The target is the energy transducer TonB from *Prevotella*, shown here as a chain that may be only one domain of the protein: MEEKASFPGGSDACLKYIADNLRYPDNCINGVLTGLVIVSFTVNEDGNLSDIKVERTLDHMLDEEVIRVVKSMPKWKPAKLNGKAVKSKYTIPVNFRVSELDK

The binder is a nanobody of 121 residues, and its starting sequence is: QVQLVESGGGLVQAGGSLRLSCAASGRTLGIIAAGWFRQAPGKEREFVAVVRWSDGSTDYAHSVKGRFTISRDNAKNTVYLQMNSLKPEDTAVYYCAVLNIDRDFNITLYWGQGTQVTVSS

Predicted complex (target, then binder):
Amino acid sequence: MEEKASFPGGSDACLKYIADNLRYPDNCINGVLTGLVIVSFTVNEDGNLSDIKVERTLDHMLDEEVIRVVKSMPKWKPAKLNGKAVKSKYTIPVNFRVSELDK
Amino acid sequence: QVQLVESGGGLVQAGGSLRLSCAASGRTLGIIAAGWFRQAPGKEREFVAVVRWSDGSTDYAHSVKGRFTISRDNAKNTVYLQMNSLKPEDTAVYYCAVLNIDRDFNITLYWGQGTQVTVSS
Repeated sequence: MEEKASFPGGSDACLKYIADNLRYPDNCINGVLTGLVIVSFTVNEDGNLSDIKVERTLDHMLDEEVIRVVKSMPKWKPAKLNGKAVKSKYTIPVNFRVSELDK
Repeated sequence: QVQLVESGGGLVQAGGSLRLSCAASGRTLGIIAAGWFRQAPGKEREFVAVVRWSDGSTDYAHSVKGRFTISRDNAKNTVYLQMNSLKPEDTAVYYCAVLNIDRDFNITLYWGQGTQVTVSS
């Protein structure tokens, strides 16, 4: 893989897109929701995303929201091998944490 | 990593007002939401207010609705709580909370150290 698939505008643009579009339920700010959601998808040669699925679940409503945000993304820049666009699998491990541990 | 600094607490008479501030610093590109919680002596920490960072939409605990206003300033990475018509039962330590996503896709709920608000009758 000479070039990995990427969100248009790079990793900071991806971060901001997720931050702006994730409707993390506000009631989860009360609860300490911690753990790992792993979502995967295929970045096709044309940049469209397919096979979007949760590989590791945390919470049903949160899992659905993560999938919704991925589905809403613009076309990605596809991976390249020998100068040609190729399909690739992209995996995002989303880890929910609480920074203050001594309460 | 995100650091939160609260300010604006103090002693005020019932019916008075205070404005709390919470400045976020560090890796703050991915702020999703910010809010305020409070904890009175002998009680559990309770939700007060939250603002969604991208569009400014808000939600409030029933006990403070109409009296408190949360807002944010994206340029300063700061969230505010305007507290009007204060009552003795609003006495508590007020904690800022910020929900942030980083470049490794860690979504972390950060807490401040708290600022004391005391409302005297």

Residue numbers count straight along each chain, so the nanobody's do not follow an antibody numbering scheme. Nothing here was tested at the bench: the structures and the effects on binding are all computed.

The site on TonB has two main parts. One is a helical face, where Leu15, Ile18 and Ala19 form a greasy patch edged by the acids Asp12 and Asp20. The other is a strand running from Ile92 to Val98, with nearby loops contributing Leu22, Arg23, Tyr24 and Ser99. In the starting model, the nanobody's CDR3 lies along the strand and pairs with it backbone to backbone, while Ile101 and Phe105 of the same loop cover the greasy patch. CDR1 adds Leu29 and Ile32 at the helix, and CDR2 adds Arg52 and Ser54 near Asp20. This design is the first reference.

The first mutant carries two CDR3 mutations, leucine in place of Ile101 and leucine in place of Asn106. The bottom line is a prediction of much poorer binding, and the reference stands. Leu101 keeps Leu15 and Ala19 of the target but loses Ile18. In the reference, Asn106 hydrogen-bonds to the target's Asn95; Leu106 only lies against Asn95 and Arg97. A likely contributor is that leucine, being nonpolar, cannot replace that hydrogen bond, though the two mutations are not separated here.

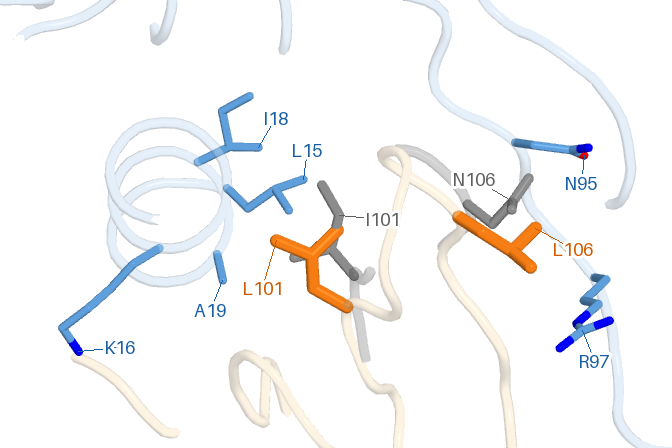
Leucine in place of Ile101 and of Asn106, with the old side chains gray, the new ones orange and the target's Leu15, Lys16, Ile18, Ala19, Asn95 and Arg97 blue. In every panel, a dashed line is a polar contact in that particular model; a bond that most other predictions lack is treated as absent in the text.

The next mutant combines histidine in place of Arg52, in CDR2, with glutamine in place of Asn106, in CDR3. Modelling suggests essentially unchanged binding, and neither mutation is carried forward. Arg52 hydrogen-bonds through its side chain to the backbone of the target's Asp20 and Leu22. His52 gives up both bonds and rests against the target's Arg23 instead. Gln106 keeps the hydrogen bond to Asn95, plausibly because it carries the same amide group as asparagine. Whether one mutation offsets the other cannot be told from the pair.

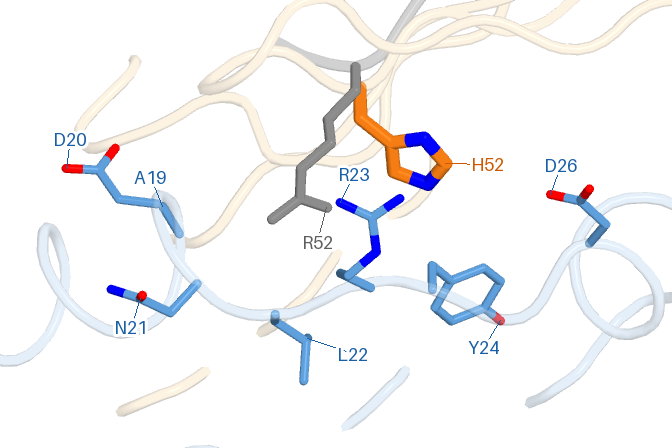
Histidine in place of Arg52, near the target's Ala19, Asp20, Asn21, Leu22, Arg23, Tyr24 and Asp26.

Two neighbouring parts of CDR3 change in the following mutant: glutamate in place of Asp102 and methionine in place of Phe105. The variant is computed to be affinity-lowering, so the reference is kept. Glu102 gains a salt bridge with the target's Arg97, which Asp102 hardly reaches. Phe105 sits against Cys14, Ile18, Ile92 and Val94 of the target; Met105 holds Ile18 and Ile92, adds Leu15, and loses Cys14 and Val94. The backbone pairing with Asn95 survives. The loss may reflect the missing aromatic ring at position 105, with a new salt bridge that does not make up for it.

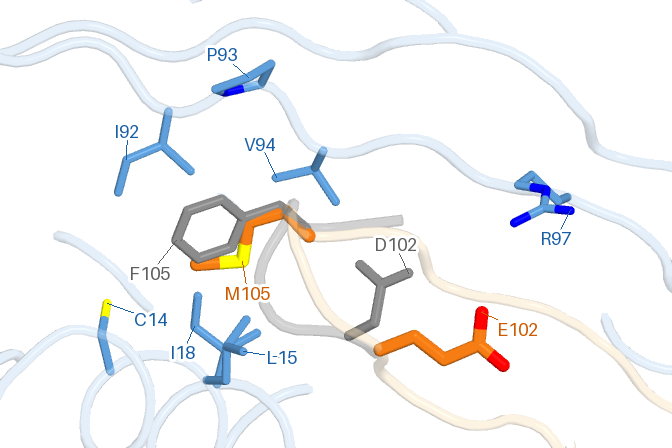
Methionine in place of Phe105 and glutamate in place of Asp102, beside the target's Cys14, Leu15, Ile18, Ile92, Pro93, Val94 and Arg97.

A single mutation comes next, tyrosine in place of Thr108, toward the end of CDR3. The predicted outcome for engagement of the target is a loss, and the mutation is dropped. Thr108 hydrogen-bonds to the target's Arg97 and touches both Arg97 and Ser99. Tyr108 keeps only a packing contact with Arg97. Nearby, Leu109 loses its backbone pairing with Ser99. The bulk of tyrosine may disturb this closely paired stretch.

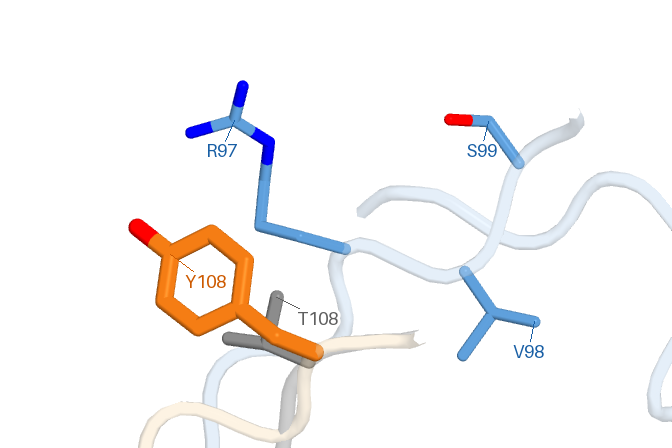
Tyrosine in place of Thr108, against the target's Arg97, Val98 and Ser99.

A triple mutant follows, with serine in place of Leu29 in CDR1, and leucine in place of Ile101 and glutamate in place of Arg103 in CDR3. If all three are applied to the binder, binding is predicted to go down, and the reference does not move. Leu29 rests against the target's Asp12 and Leu15, whereas Ser29 has no steady contact. Leu101 keeps all three of isoleucine's neighbours. Arg103 loses its salt bridge with Asp12 when it becomes glutamate, which lies against Leu15. Placing an acid near the acidic Asp12 is one plausible cost, but the loss of Leu29 is mixed in with it.

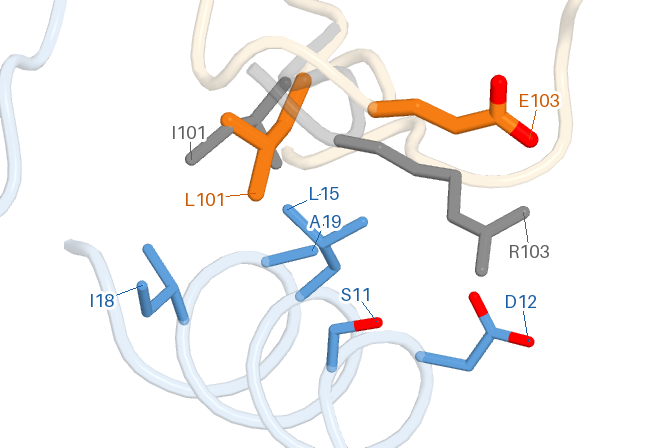
Leucine in place of Ile101 and glutamate in place of Arg103, with the target's Ser11, Asp12, Leu15, Ile18 and Ala19.

Another mutant pairs leucine in place of Ile101 with aspartate in place of Arg103. In this variant, recognition of the target is predicted to be intact, at about the level of the reference, which is retained. Leu101 again touches Leu15, Ile18 and Ala19 on the target. Asp103 swaps a salt bridge with Asp12 for a like charge close to it. Meanwhile the nanobody's Arg27 forms its own salt bridge with Asp12, and this may compensate for the lost one.

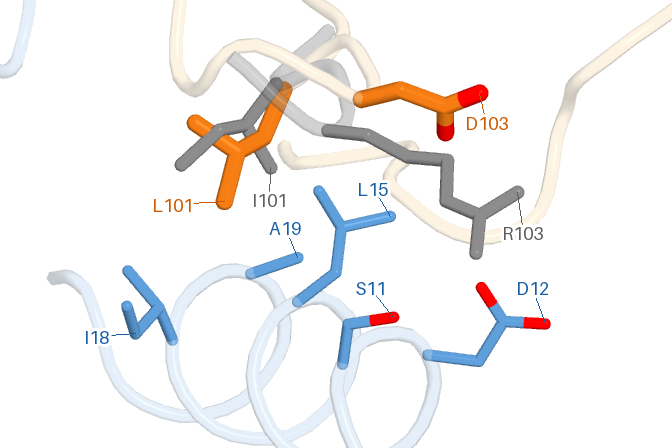
Leucine in place of Ile101 and aspartate in place of Arg103, facing the target's Ser11, Asp12, Leu15, Ile18 and Ala19.

The next mutation is valine in place of Ile107, in the part of CDR3 that pairs with the strand. The bottom line is that binding is predicted to be unaffected, and the isoleucine stays in the reference. Ile107 touches Val94 and Phe96 of the target; the shorter Val107 loses Val94 but keeps Phe96. Both backbone hydrogen bonds, with Asn95 and Arg97, remain. That retained pairing probably matters more here than one methylene group.

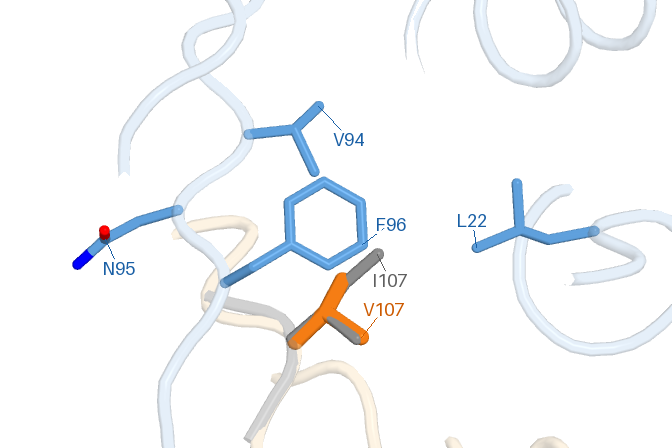
Valine in place of Ile107, near the target's Leu22, Val94, Asn95 and Phe96.

Position 52 in CDR2 changes alone in the mutant with asparagine in place of Arg52. Modelling suggests much poorer binding to the target, and arginine is kept. Arg52 reaches the backbone of Asp20 and Leu22 with its side chain. Asn52 makes neither bond and has only marginal contact with the target's Arg23 and Tyr24. The likely reason is length: asparagine is polar but much shorter than arginine.

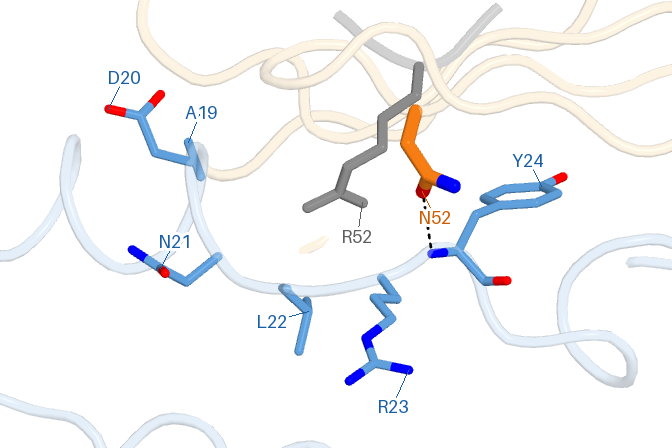
Asparagine in place of Arg52, with the target's Ala19, Asp20, Asn21, Leu22, Arg23 and Tyr24.

At the start of CDR3, the next mutant has valine in place of Leu99. It is computed to be affinity-lowering, so leucine remains in the reference. Both side chains rest against the target's Tyr24, and the direct contact therefore does not explain the result. The visible change is at Arg52, which gives up its hydrogen bonds to the backbone of Asp20 and Leu22 and forms a salt bridge with Asp26 instead. How a smaller residue at 99 would cause this is not clear from the contacts.

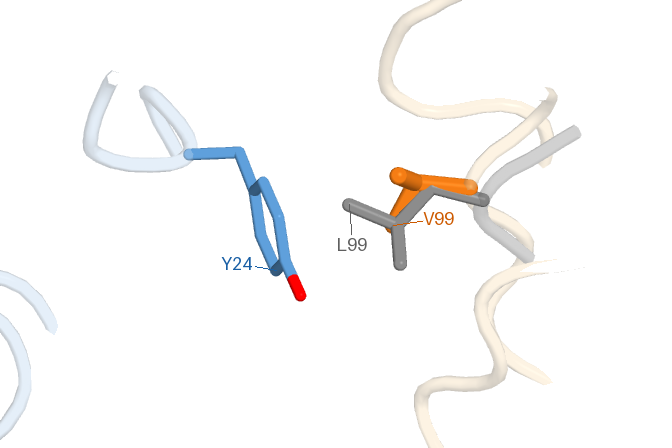
Valine in place of Leu99, beside the target's Tyr24.

Two CDR1 neighbours change together in the following mutant, valine in place of Ile31 and leucine in place of Ile32. The predicted outcome for engagement of the target is a large loss, and both isoleucines are kept. Residue 31 has only a slight contact with the target's Ala19 before and after. Leu32 keeps Ala19 and adds Leu22. Elsewhere, Leu29 loses Asp12, and Arg52 trades its bonds to Asp20 and Leu22 for contacts with Asp26 and the backbone of Tyr24. These shifts do not clearly account for so large a drop.

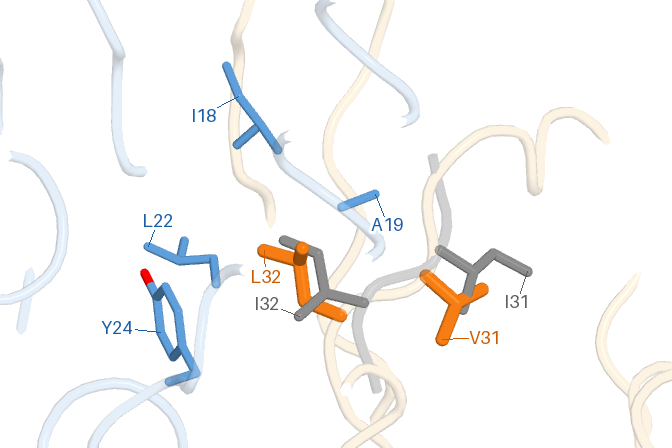
Leucine in place of Ile32 and valine in place of Ile31, around the target's Ile18, Ala19, Leu22 and Tyr24.

The next pair is threonine in place of Ala33, in CDR1, and proline in place of Ile107, in CDR3. If both are applied to the binder, binding is predicted to go down sharply, and neither is carried forward. Thr33 gains a contact with the target's Ile29. Pro107 still touches Val94 and Phe96, but the backbone hydrogen bond with Asn95 is gone and only the one with Arg97 remains. Proline has no backbone NH to offer, a likely handicap beside a strand, although threonine's share is unknown.

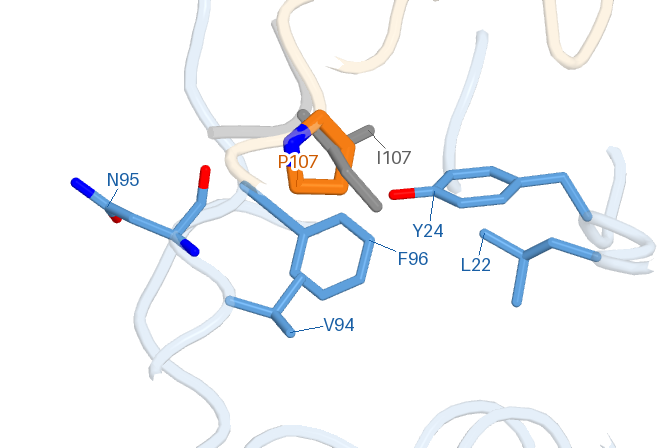
Proline in place of Ile107, along the target's Leu22, Tyr24, Val94, Asn95 and Phe96.

CDR1 changes again with tyrosine in place of Gly30 and leucine in place of Ile31. In this variant, recognition of the target is predicted to be better, and the double mutant becomes the reference. Gly30, with no side chain, only grazes Leu15 and Ala19. Tyr30 hydrogen-bonds to the target's Asp12 and lies against Asp12, Leu15 and Lys16. Leu31 touches Ala19 as lightly as isoleucine does. Leu29 loses its contacts, apparently superseded by the tyrosine. The new aromatic and polar surface at 30 is a reasonable explanation, but the pair is not separated.

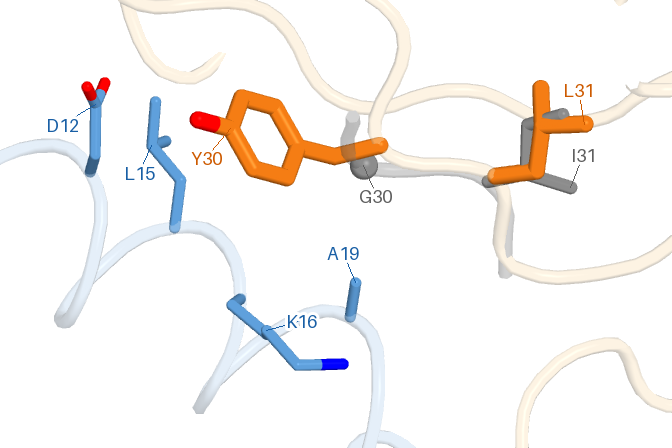
Tyrosine in place of Gly30 and leucine in place of Ile31, at the target's Asp12, Leu15, Lys16 and Ala19.

On this new reference, a single mutation puts glutamine in place of Asn106 in CDR3. The bottom line is improved binding, as predicted, and Gln106 is carried forward. Like asparagine, glutamine hydrogen-bonds to the target's Asn95, and it now lies against Asn95 rather than Arg97. The salt bridge between the nanobody's Arg103 and the target's Asp12 disappears, yet the prediction still improves. The longer side chain may simply fit Asn95 better while keeping its amide.

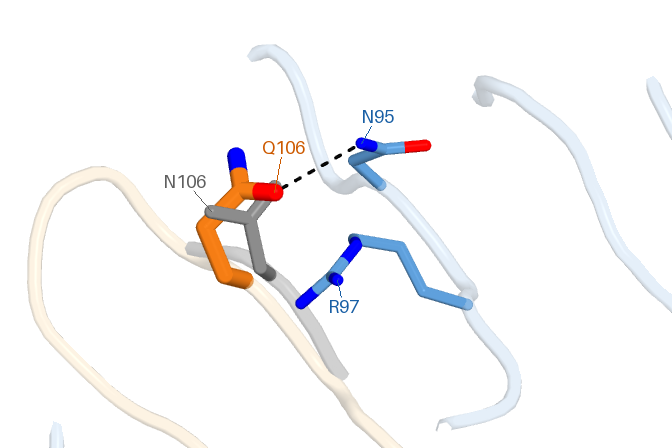
Glutamine in place of Asn106, with the target's Asn95 and Arg97.

The next mutant has tyrosine in place of Ile32, in CDR1. Modelling suggests much poorer binding to the target, and isoleucine stays. Ile32 sits against the target's Ala19 and Tyr24. Tyr32 cannot be placed reliably in the model, so its contacts cannot be read. The larger, more polar side chain may not fit the space that isoleucine fills.

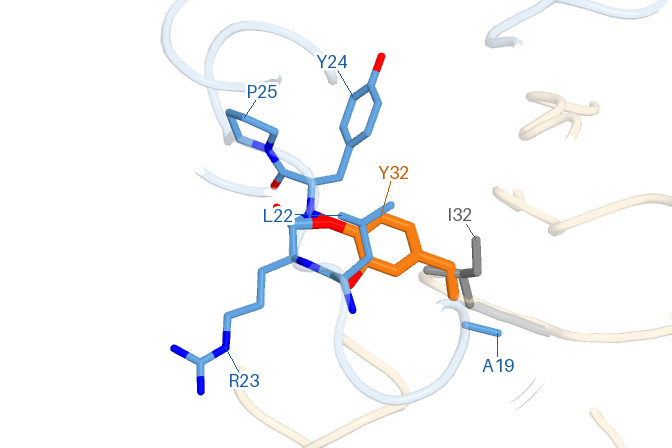
Tyrosine in place of Ile32, near the target's Ala19, Leu22, Arg23, Tyr24 and Pro25.

A triple mutant then places tyrosine in place of Leu31 in CDR1, with methionine in place of Ile101 and leucine in place of Ile107 in CDR3. It is computed to be affinity-lowering, and the reference is unchanged. Tyr31 has no steady contact with the target. Met101 keeps Leu15, Ile18 and Ala19, and Leu107 keeps its side-chain contacts and both backbone hydrogen bonds. Tyr30 loses its packing against Asp12. The contacts do not single out a cause.

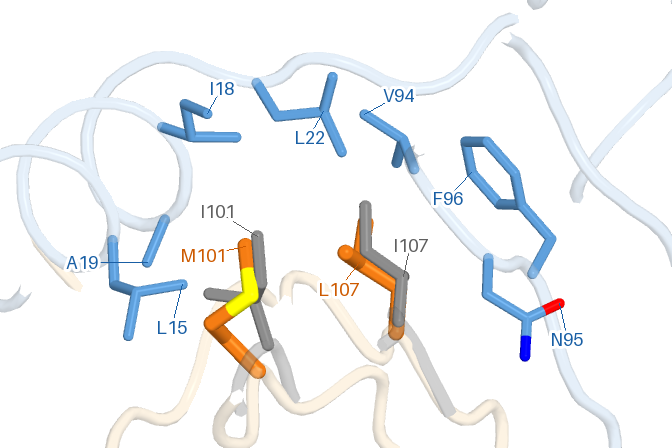
Leucine in place of Ile107 and methionine in place of Ile101, with the target's Leu15, Ile18, Ala19, Leu22, Val94, Asn95 and Phe96.

Three mutations are combined next: asparagine in place of Arg52 and arginine in place of Ser54, both in CDR2, and arginine in place of Phe105 in CDR3. The predicted outcome for engagement of the target is a large loss, and all three are discarded. In the reference, Phe105 is surrounded by Cys14, Leu15, Ile18, Ile92, Pro93 and Val94, while Arg52 and Ser54 bond to the backbone near Asp20. None of the three new side chains can be placed with confidence. A charged residue in the greasy pocket of Phe105 is a likely problem, though not an isolated one.

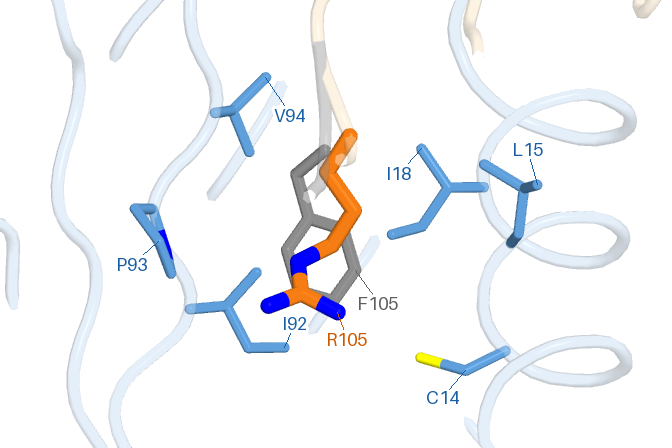
Arginine in place of Phe105, among the target's Cys14, Leu15, Ile18, Ile92, Pro93 and Val94.

The following mutant has glutamate in place of Tyr30, in CDR1, and tryptophan in place of Arg52, in CDR2. If both are applied to the binder, binding is predicted to go down sharply, and the reference holds. Glu30 forms a salt bridge with the target's Lys16 but lies near the like-charged Asp20 and loses Asp12 and Leu15. Trp52 rests against Arg23 and Tyr24 but gives up both hydrogen bonds to the target's backbone. An acid is probably a poor match for this acid-edged part of the helix, yet tryptophan may be equally to blame.

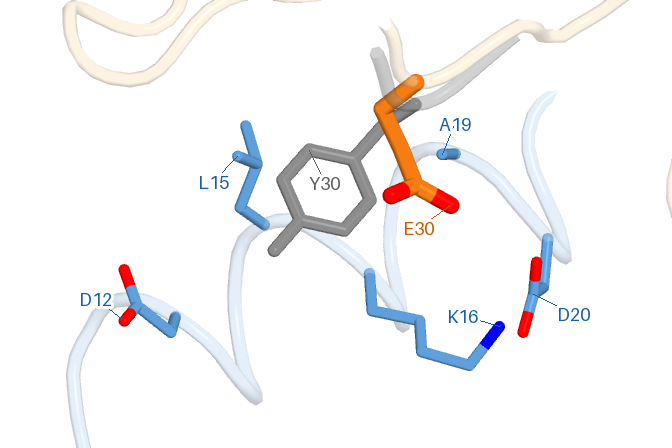
Glutamate in place of Tyr30, beside the target's Asp12, Leu15, Lys16, Ala19 and Asp20.

Another triple mutant has isoleucine in place of Ser54 in CDR2, with threonine in place of Leu99 and valine in place of Ile107 in CDR3. In this variant, recognition of the target is predicted to be better, and all three mutations enter the reference. Ser54 hydrogen-bonds to the backbone of Asp20; Ile54 loses that bond but spreads over Asp20, Asn21 and Arg23. Thr99 hardly meets Tyr24, where leucine rests fully. Val107 again keeps both backbone hydrogen bonds and Phe96. The wider contact of Ile54 may drive the gain, but no variant isolates it.

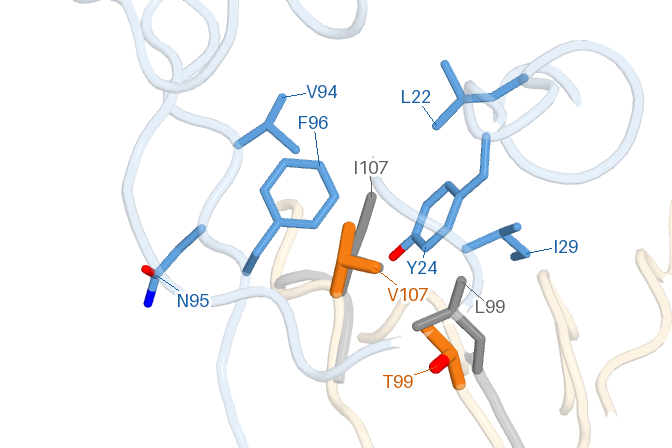
Valine in place of Ile107 and threonine in place of Leu99, near the target's Leu22, Tyr24, Ile29, Val94, Asn95 and Phe96.

This last mutant is the best design overall, and its predicted binding is far better than that of the starting nanobody. It carries Tyr30, Leu31, Ile54, Thr99, Gln106 and Val107, and its sequence is: QVQLVESGGGLVQAGGSLRLSCAASGRTLYLIAAGWFRQAPGKEREFVAVVRWIDGSTDYAHSVKGRFTISRDNAKNTVYLQMNSLKPEDTAVYYCAVTNIDRDFQVTLYWGQGTQVTVSS

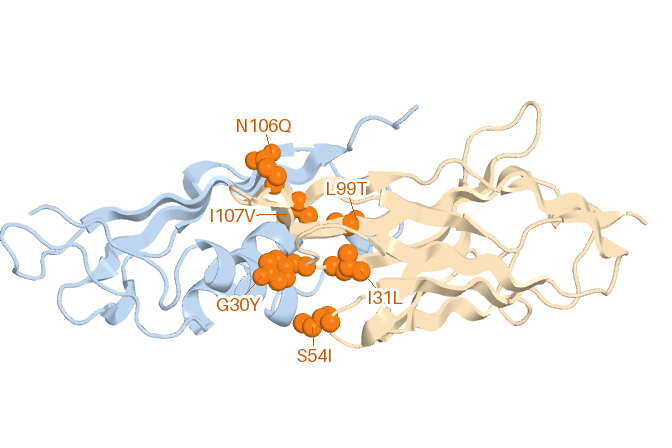
The complete modelled complex, with TonB in pale blue, the nanobody in pale orange and the side chains that differ from the start as orange spheres.

What the predictions favor for this target is a CDR3 that pairs with the strand and fills the greasy patch beside it. Position 105 appears to need a large aromatic residue: methionine and arginine both appear in poorer mutants, though always with other mutations. Position 101 suits a greasy side chain, and leucine is tolerated in one pairing. At 106 an amide that bonds to Asn95 is favored, glutamine over asparagine, while leucine falls in a much poorer pair. Position 107 accepts valine, which preserves the backbone pairing; proline, which breaks part of it, is best avoided. Threonine is preferred to tyrosine at 108.

Around the helix, tyrosine at 30 is favored for its reach to Asp12 and Leu15, and isoleucine at 32 is better left alone. At 52, arginine is the safest choice. Asparagine alone is costly and tryptophan appears in a poor pair, while histidine breaks even only alongside Gln106. In the best model Arg52 bonds to the backbone of Tyr24 and forms a salt bridge with Asp26, so its partners can shift. Isoleucine at 54 looks promising but is untested alone. Position 99 is unresolved, since valine alone is poorer while threonine belongs to a better trio. The salt bridge from Arg103 to Asp12 seems dispensable, but extra acids near Asp12 and Asp20 remain a risk.